# Edits to a helical minibinder against a Burkholderia LprI family protein

The binder covered a largely helical surface of its target, a lysozyme inhibitor LprI family protein from Burkholderia. Valine, methionine, leucine and aromatic side chains made much of this surface hydrophobic, while charged groups and backbone atoms offered partners for hydrogen bonds. All structures and binding effects described here were computed, and none was measured.

Target sequence: MMKRLSIFATLLISFGAHANSACEGQTNSDLTSCAQADFDQKDQELNRIYNELLKKLPPPQRQKFIETQRAWIRYKENYCQQAFNATAPGSEASIDKLSCLASTTASRTNEIHYLDSSTGTDSFRRSLTVMANLYEGGDTTKVISRLEKYTPGENDSDWTKYVNLNCSMTATKLKEEHDVCTARLNFYKNW

Starting binder sequence: GITKEQFKELLKIIASKAEEMTAEFNAEHGTDISAQDVYNTAVKIFLQAKKLYGDEQEVLKKFKKELPNIIQEILELKM

Here is the predicted structure of the unmutated complex.
């Protein structure tokens, strides 16, 4: 039971991947430092792959990519501030925000990698199959339609702008259908 | 909707099945798949299904019924 890291108890914070000694500690200060190091690493990787693709893009696509990243940053910061606000002033609030930042940043990195390389969607496609078999009689197009139309809460304008811009790029560069791209982004929203 | 107690029970069931089936799969195929990764993937699929489908009790019931098949498919993806 304990070798499952109590992570099966709904807390999805990853502490084991770093060479940071704070990740071995158990104080709230240690856990916060571990979460900060995890986010910092993921932020560095995002910045690296973002800049690498930015240099490859022709000028019209480069401007769209910059605008896409700005919309995503606004979404990420607003959303993860809500994670902080949900438990503030409790001692977990900083850890919750940093975990949200790390998770959303990793998801964006994977999306940029997909845009650059056209690979990395196998997990999404298999998840569609599982959900379709369970809930849509095996029809993955119905799952895609549900994901595309998923709009939790009222207008999240930064997310909507991000999706439209990003999916315009995957359409141009990768020939991806807009509904499939929207569904993939909505599937990994808050993953 | 789904109660906190129902969700905690589901997580225990997923953890138990993921650990059992991943160990058997690894032994059979000579793989080194992480039971934690299988668990995390299964939980994420459930959360997406709950998000998309409004009858959360029916989502839960069907997910539990099909859990062995779900975990088997996840294992085959990771192989």
């Amino acid at each position: 039971m304990m070798k499952r890291l109590s992570i099966f108890a709904t807390l999805l914070i990853s502490f084991g991947a770093h060479a940071n000694s704070a990740c071995e500690g158990q104080t709230n200060s240690d856990l916060t430092s571990c979460a900060q190091a995890d986010f910092d690493q993921k932020d560095q990787e995002l910045n690296r792959i973002y800049n690498e693709l930015l240099k490859k893009l022709p000028p019209p696509q480069r401007q769209k990519f910059i605008e896409t990243q700005r919309a995503w940053i606004r979404y990420k910061e607003n959303y993860c501030q809500q994670a902080f606000n949900a438990t503030a002033p409790g001692s977990e609030a900083s850890i919750d925000k940093l975990s949200c930042l790390a998770s959303t940043t990793a998801s964006r990195t994977n999306e940029i990698h997909y845009l650059d390389s056209s690979t990395g969607t196998d997990s999404f496609r298999r998840s569609l199959t599982v959900m379709a078999n369970l809930y849509e009689g095996g029809d993955t197009t119905k799952v895609i339609s549900r994901l595309e139309k998923y709009t939790p809460g009222e207008n999240d304008s930064d997310w909507t702008k991000y999706v439209n811009l990003n999916c315009s790029m995957t359409a141009t560069k990768l020939k991806e259908e807009h509904d499939v791209c929207t569904a993939r982004l909505n599937f990994y929203k808050n993953w | 909707g789904i109660t906190k107690e129902q969700f905690k029970e589901l997580l225990k069931i997923i953890a138990s099945k993921a650990e059992e089936m991943t160990a058997e799969f690894n032994a059979e195929h000579g793989t080194d798949i992480s039971a934690q990764d299988v668990y995390n993937t299964a939980v994420k699929i459930f959360l997406q299904a709950k998000k998309l489908y409004g009858d959360e009790q029916e989502v839960l019931k069907k997910f539990k019924k099909e859990l062995p098949n779900i975990i088997q498919e996840i294992l085959e993806l990771k192989m």

The 79-residue binder made contact mainly through its second and third helices. Helix 2 lay against target residues including M131, Y135, R146, Y150 and F187, and helix 3 ran past the target's R126, V130 and L134. Each mutant was built on and compared with the working design, meaning the best sequence up to that point.

Mutant 1. The edit was Q to E at position 36 in helix 2, where the glutamine grazed the target's I7 and F8. It was predicted to be neutral and was not kept. The glutamate made no lasting contact, and the binder shifted on the target. The glancing contacts it gave up had probably contributed little.

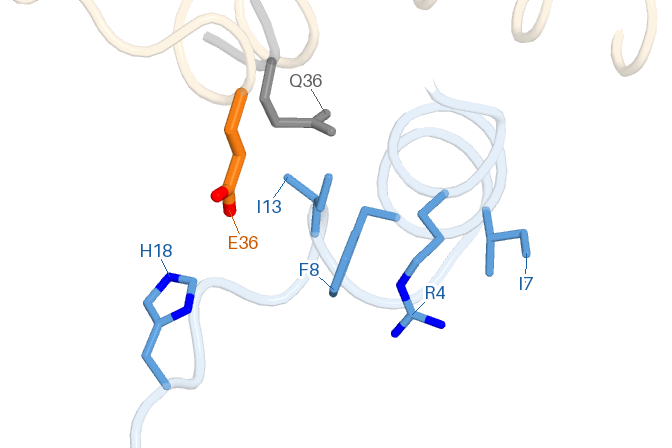
Q to E at position 36 with target R4, I7, F8, I13 and H18, showing the old side chain in gray, the new one in orange and target residues in blue. Here and below, any dashes link polar atoms that lie close in one sampled model; some don't hold up in repeat predictions, and the text doesn't count them.

Mutant 2. Y to N at position 53 replaced a helix 2 tyrosine that rested against the target's Y135, E136 and R146 and hydrogen-bonded to E136. Predicted affinity was much lower, so the tyrosine stayed. Asparagine only brushed target R146. Although it can form hydrogen bonds, it was probably too short to reach the glutamate or replace the ring's broad packing surface.

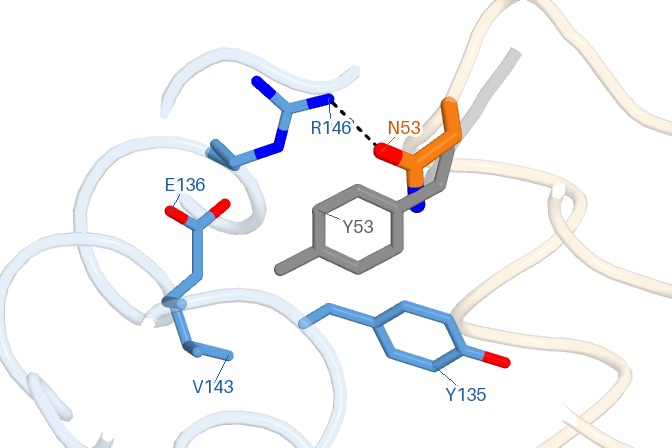
Y to N at position 53, with target Y135, E136, V143 and R146.

Mutant 3. Next came L to Y at position 52 in helix 2. The leucine touched the target's R146, L147 and Y150, and its backbone hydrogen-bonded to R146. The mutant came out behind in the prediction and was dropped. Tyrosine kept those contacts and hydrogen-bonded to the backbone of target N186, while binder K51 lost its own bond to that backbone and binder Y53 gained contact with target M131. The larger ring may have crowded its neighbors, merely trading one hydrogen bond for another.

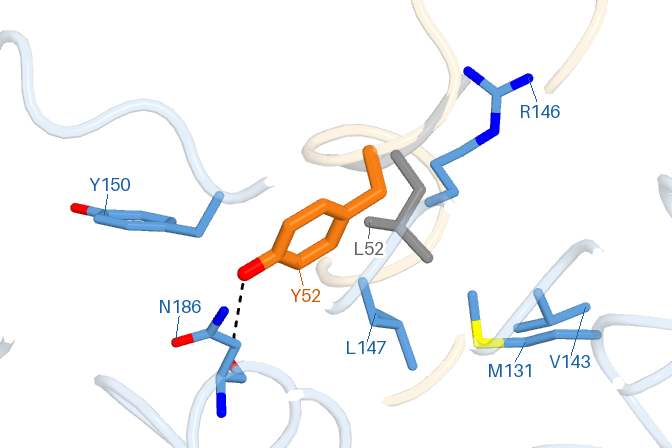
L to Y at position 52, with target M131, R146, L147, Y150 and N186.

Mutant 4. In helix 3, K to Y at position 62 changed a lysine that lay along the target's L134 and Y135 and hydrogen-bonded to the L134 backbone. Predicted affinity was about the same, and the lysine was retained. Tyrosine lost the bond but still touched both residues, and binder I45 picked up target M131. Packing may have made up for the missing bond.

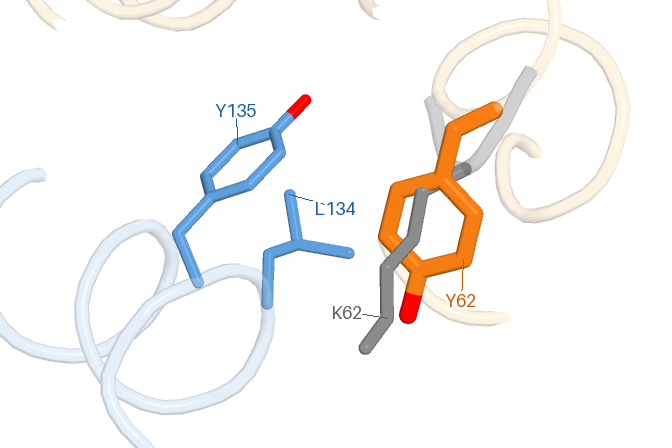
K to Y at position 62, with target L134 and Y135.

Mutant 5. S to E at position 16 altered a helix 1 serine with no consistent target contact. The edit was expected neither to help nor to hurt, and was set aside. Glutamate also stayed clear of the target, so its charge presumably had little to act on.

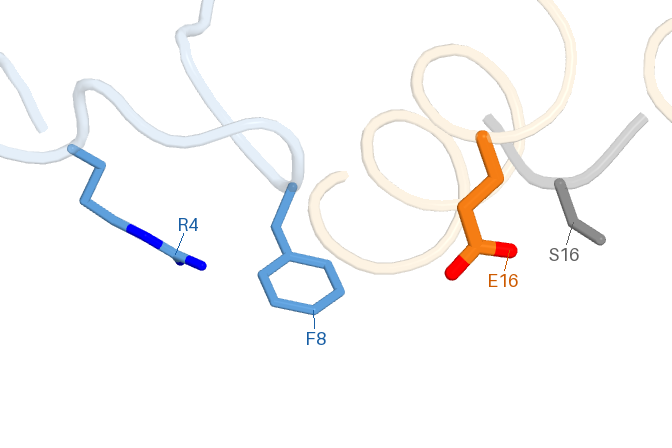
S to E at position 16, with target R4 and F8.

Mutant 6. Also in helix 1, E to Q at position 19 removed the charge from a residue that just reached the target's K3. The calculation showed no real preference, leaving the working design unchanged. The binder repositioned and the glutamine met target F15, a contact that apparently offered no net gain.

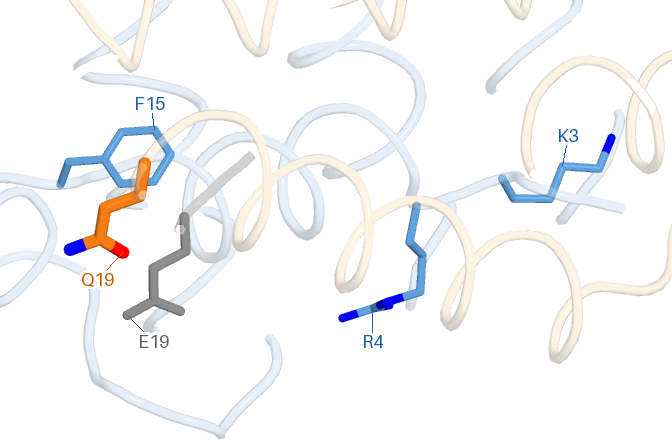
E to Q at position 19, with target K3, R4 and F15.

Mutant 7. L to I at position 52 reshaped the side chain lying against the target's R146, L147 and Y150. This mutant came out level in the prediction, and leucine remained. Isoleucine preserved those contacts and the backbone hydrogen bond, and also touched target M131. Set beside the tyrosine result, this suggested that the site suited a medium-sized aliphatic group with either branching pattern.

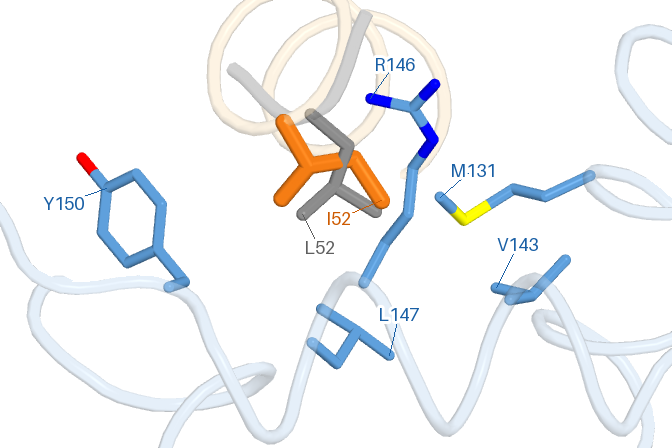
L to I at position 52, with target M131, V143, R146, L147 and Y150.

Mutant 8. A to L at position 49 enlarged a helix 2 residue whose only target partner was Y135. Predicted affinity was much higher, and this mutant became the working design. Leucine reached the target's M131 as well as Y135. It probably filled space that alanine's methyl group had left open, burying more hydrophobic surface between the methionine and the aromatic ring.

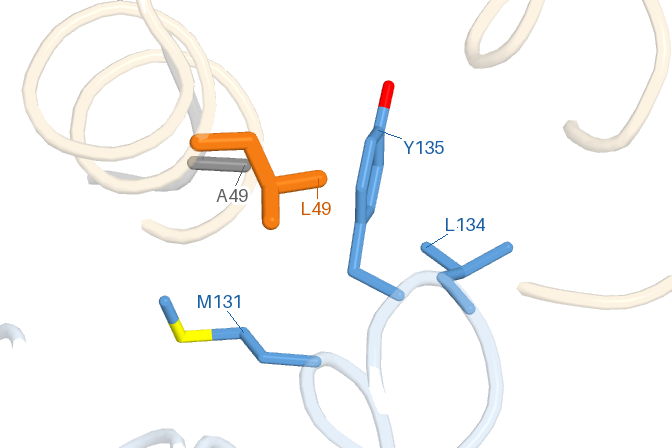
A to L at position 49, with target M131, L134 and Y135.

Mutant 9. K to G at position 62 removed the side chain that contacted the target's L134 and Y135 and bonded to the L134 backbone. The calculation strongly disfavored the edit, and it was discarded. Glycine held no stable contact, and the binder moved. Since tyrosine had been tolerated without the hydrogen bond, lost packing was the likelier cause, perhaps compounded by glycine's tendency to destabilize helices.

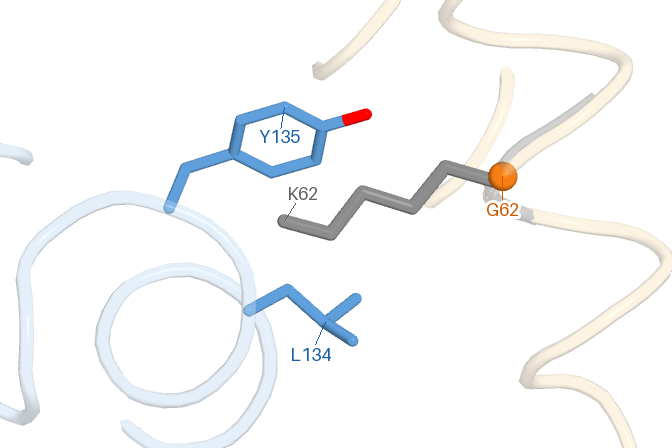
K to G at position 62, with target L134 and Y135.

Mutant 10. L to Y at position 49 put an aromatic ring where leucine met the target's M131 and Y135. The mutant came out far behind in the prediction, so leucine was kept. Tyrosine touched target M131, L134 and Y135 and hydrogen-bonded to the V130 backbone. The binder shifted, and although its Y39 gained target L11, its I45 lost target S127 and its I70 lost target L134. The ring was probably too large for a space that leucine fitted, making contacts at the expense of the surrounding interface.

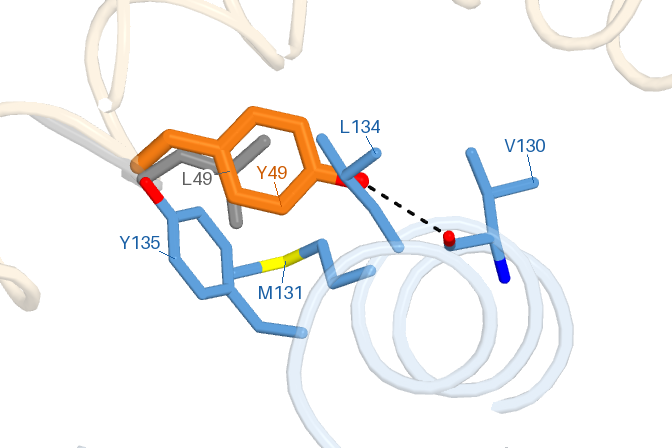
L to Y at position 49, with target V130, M131, L134 and Y135.

Mutant 11. K to R at position 62 exchanged the lysine beside the target's L134 and Y135 for another long, positive residue. The edit was predicted to be neutral and was not carried forward. Arginine reproduced both the packing and the bond to the L134 backbone, though binder I70 lost touch with target L134. The position seemed to accept various side chains large enough to lie across this patch.

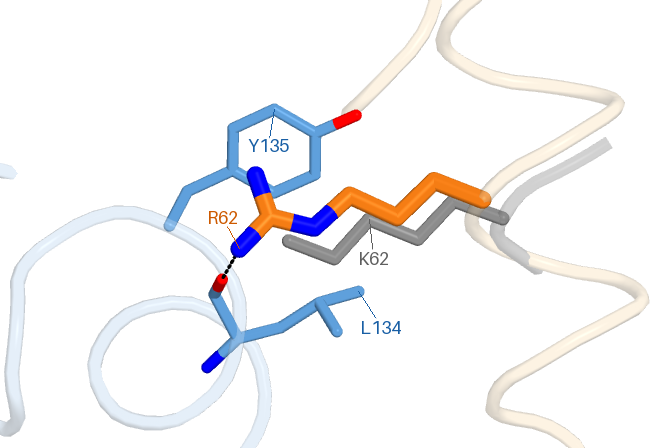
K to R at position 62, with target L134 and Y135.

Mutant 12. L to F at position 47 changed a helix 2 leucine that had no regular partner on the target. Predicted affinity hardly moved, and the leucine stayed. Phenylalanine settled against target W191. Aromatic rings often pack well together, but this added contact did not translate into a computed advantage.

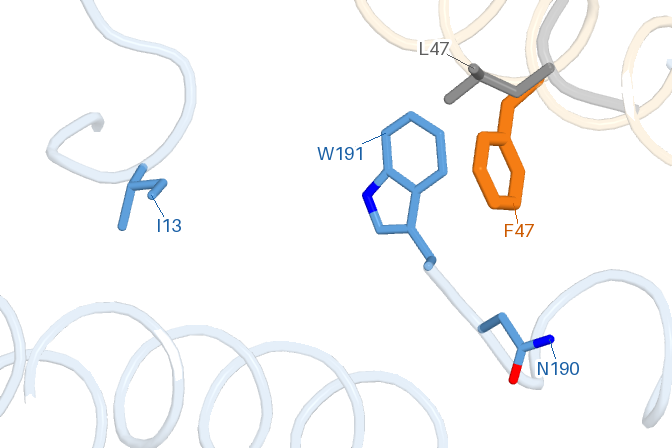
L to F at position 47, with target I13, N190 and W191.

Mutant 13. I to W at position 45 replaced a helix 2 isoleucine seated against the target's S127, V130 and M131. The edit was predicted to be strongly deleterious and was rejected. Tryptophan hydrogen-bonded to target S127 and touched S127, V130 and W191. As the binder shifted, its E73 and E76 formed salt bridges with target R126, but its Q48 lost target M131, its I70 lost target L134, and its E73 lost a hydrogen bond to target N133. The bulky indole likely disrupted a close fit that the new polar contacts could not replace.

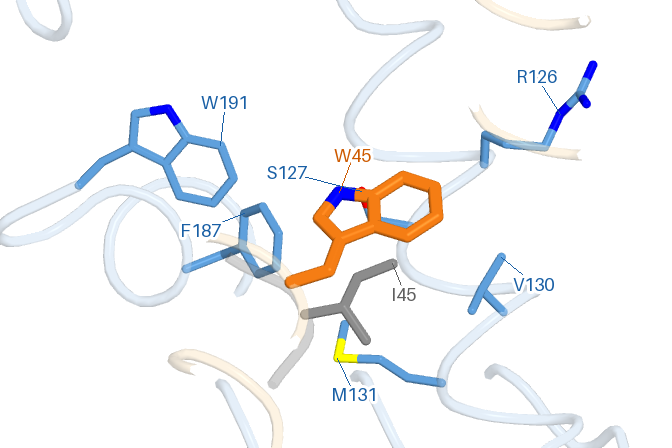
I to W at position 45, with target R126, S127, V130, M131, F187 and W191.

Mutant 14. Q to N at position 48 shortened a helix 2 side chain that touched the target's M131 and F187 and hydrogen-bonded to the F187 backbone. The calculation favored this edit, and it joined L49 in the working design. Asparagine kept the same partners and the bond while the binder's placement changed. The contacts alone did not explain the gain, though a shorter amide might give up less flexibility on binding.

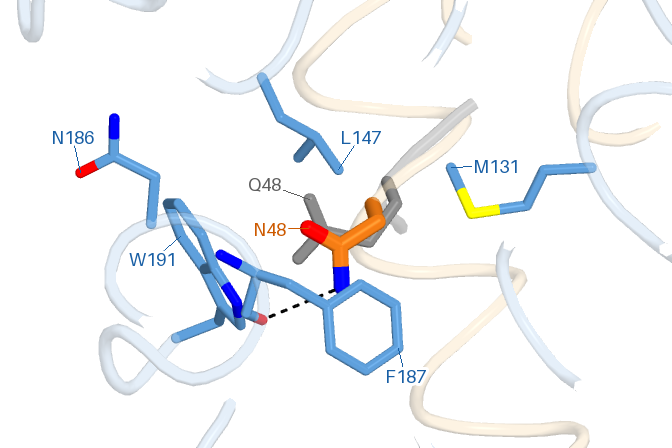
Q to N at position 48, with target M131, L147, N186, F187 and W191.

Mutant 15. E to D at position 58 shortened an acidic helix 3 residue with no persistent target contact. The mutant came out about even in the prediction and was not adopted. The binder shifted and aspartate skimmed target Y135, probably too lightly to matter.

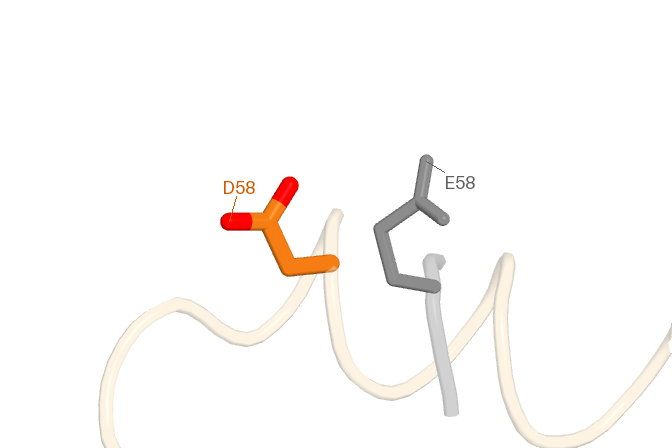
E to D at position 58, with no target residue close enough to be drawn.

Mutant 16. L to V at position 47 trimmed a leucine that, in the current working design, leaned on the target's W191. Predicted affinity was essentially unchanged, and leucine was retained. Valine lost the contact. Neither gaining it earlier with phenylalanine nor losing it here made much difference, which suggested that it was dispensable.

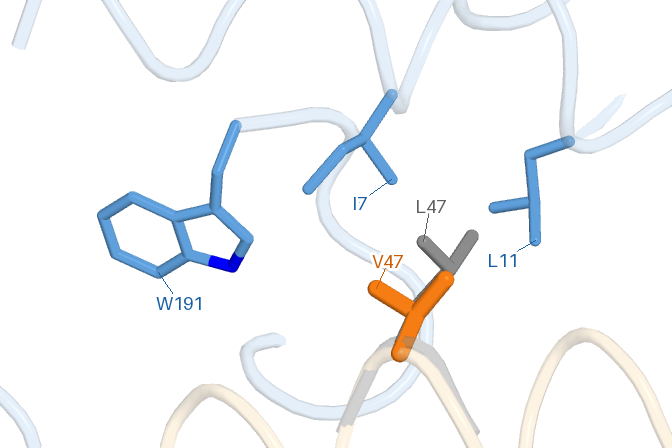
L to V at position 47, with target I7, L11 and W191.

Mutant 17. Q to K at position 36 replaced a glutamine that by now lay against the target's S14 and F15, hydrogen-bonding to S14 and to the F15 backbone. The edit was predicted to be neutral, and glutamine stayed. Lysine made no sustained contact. Those bonds may have been worth little, as is common where water can readily take a partner's place.

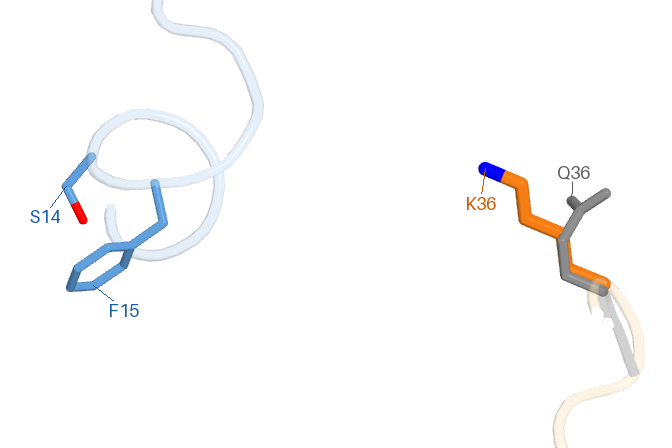
Q to K at position 36, with target S14 and F15.

Mutant 18. E to M at position 73 changed a helix 3 glutamate that touched the target's V130 and hydrogen-bonded to its N133. The calculation neither favored nor disfavored the edit, and it was left out. Methionine lay against both residues without the bond. The binder shifted, bringing its L11, A15 and Q36 against target L12, F8 and L11, respectively. Added nonpolar contact may have balanced the lost hydrogen bond.

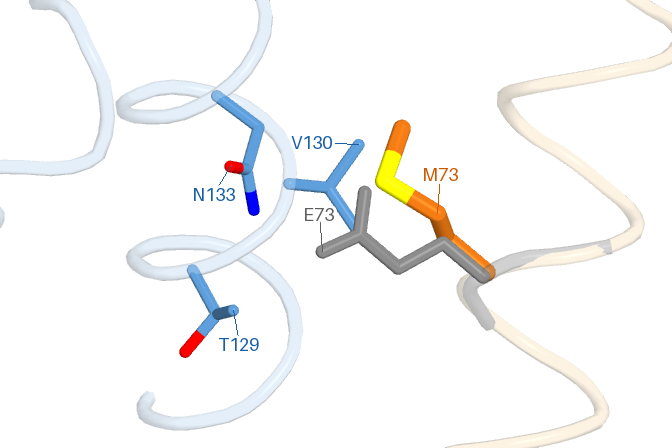
E to M at position 73, with target T129, V130 and N133.

The best design overall was mutant 14, which combined A to L at position 49 with Q to N at position 48. Its predicted affinity was much higher than that of the start, and its interface was modelled with confidence.

Final binder sequence: GITKEQFKELLKIIASKAEEMTAEFNAEHGTDISAQDVYNTAVKIFLNLKKLYGDEQEVLKKFKKELPNIIQEILELKM

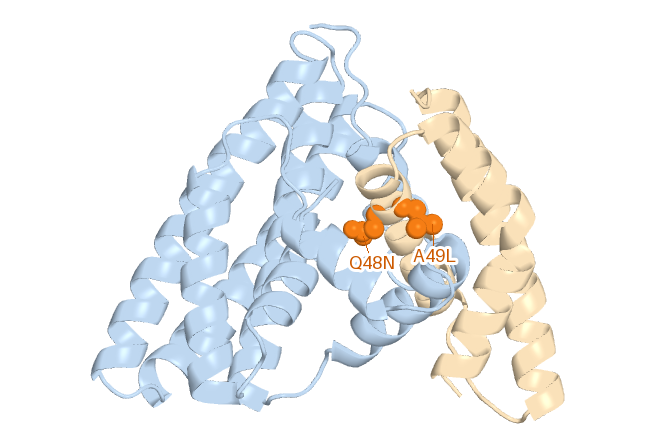
The final complex, with the target in pale blue, the binder in pale orange and the side chains that differ from the start as orange spheres.

Against this target, the predictions favored medium-sized aliphatic side chains along binder helix 2: isoleucine at 45 against target V130 and M131, leucine at 49 against target M131 and Y135, and leucine or isoleucine at 52 against target L147 and Y150. Beside these, they preferred asparagine to glutamine at 48, bonded to the target's F187 backbone, and tyrosine to asparagine at 53, where the ring packed and the hydroxyl reached target E136. On helix 3, position 62 needed a side chain able to cover target L134 and Y135, and lysine, arginine and tyrosine all served.

The calculations argued against putting large aromatic residues at binder positions 45, 49 or 52, and against very small or short residues at 49, 53 or 62. The edits tried at binder positions 16, 19, 36, 47, 58 and 73 made little predicted difference, even when contacts came or went. Overall, the predictions favored side chains sized to fit the hydrophobic patch around the target's M131 and Y135 without displacing their neighbors.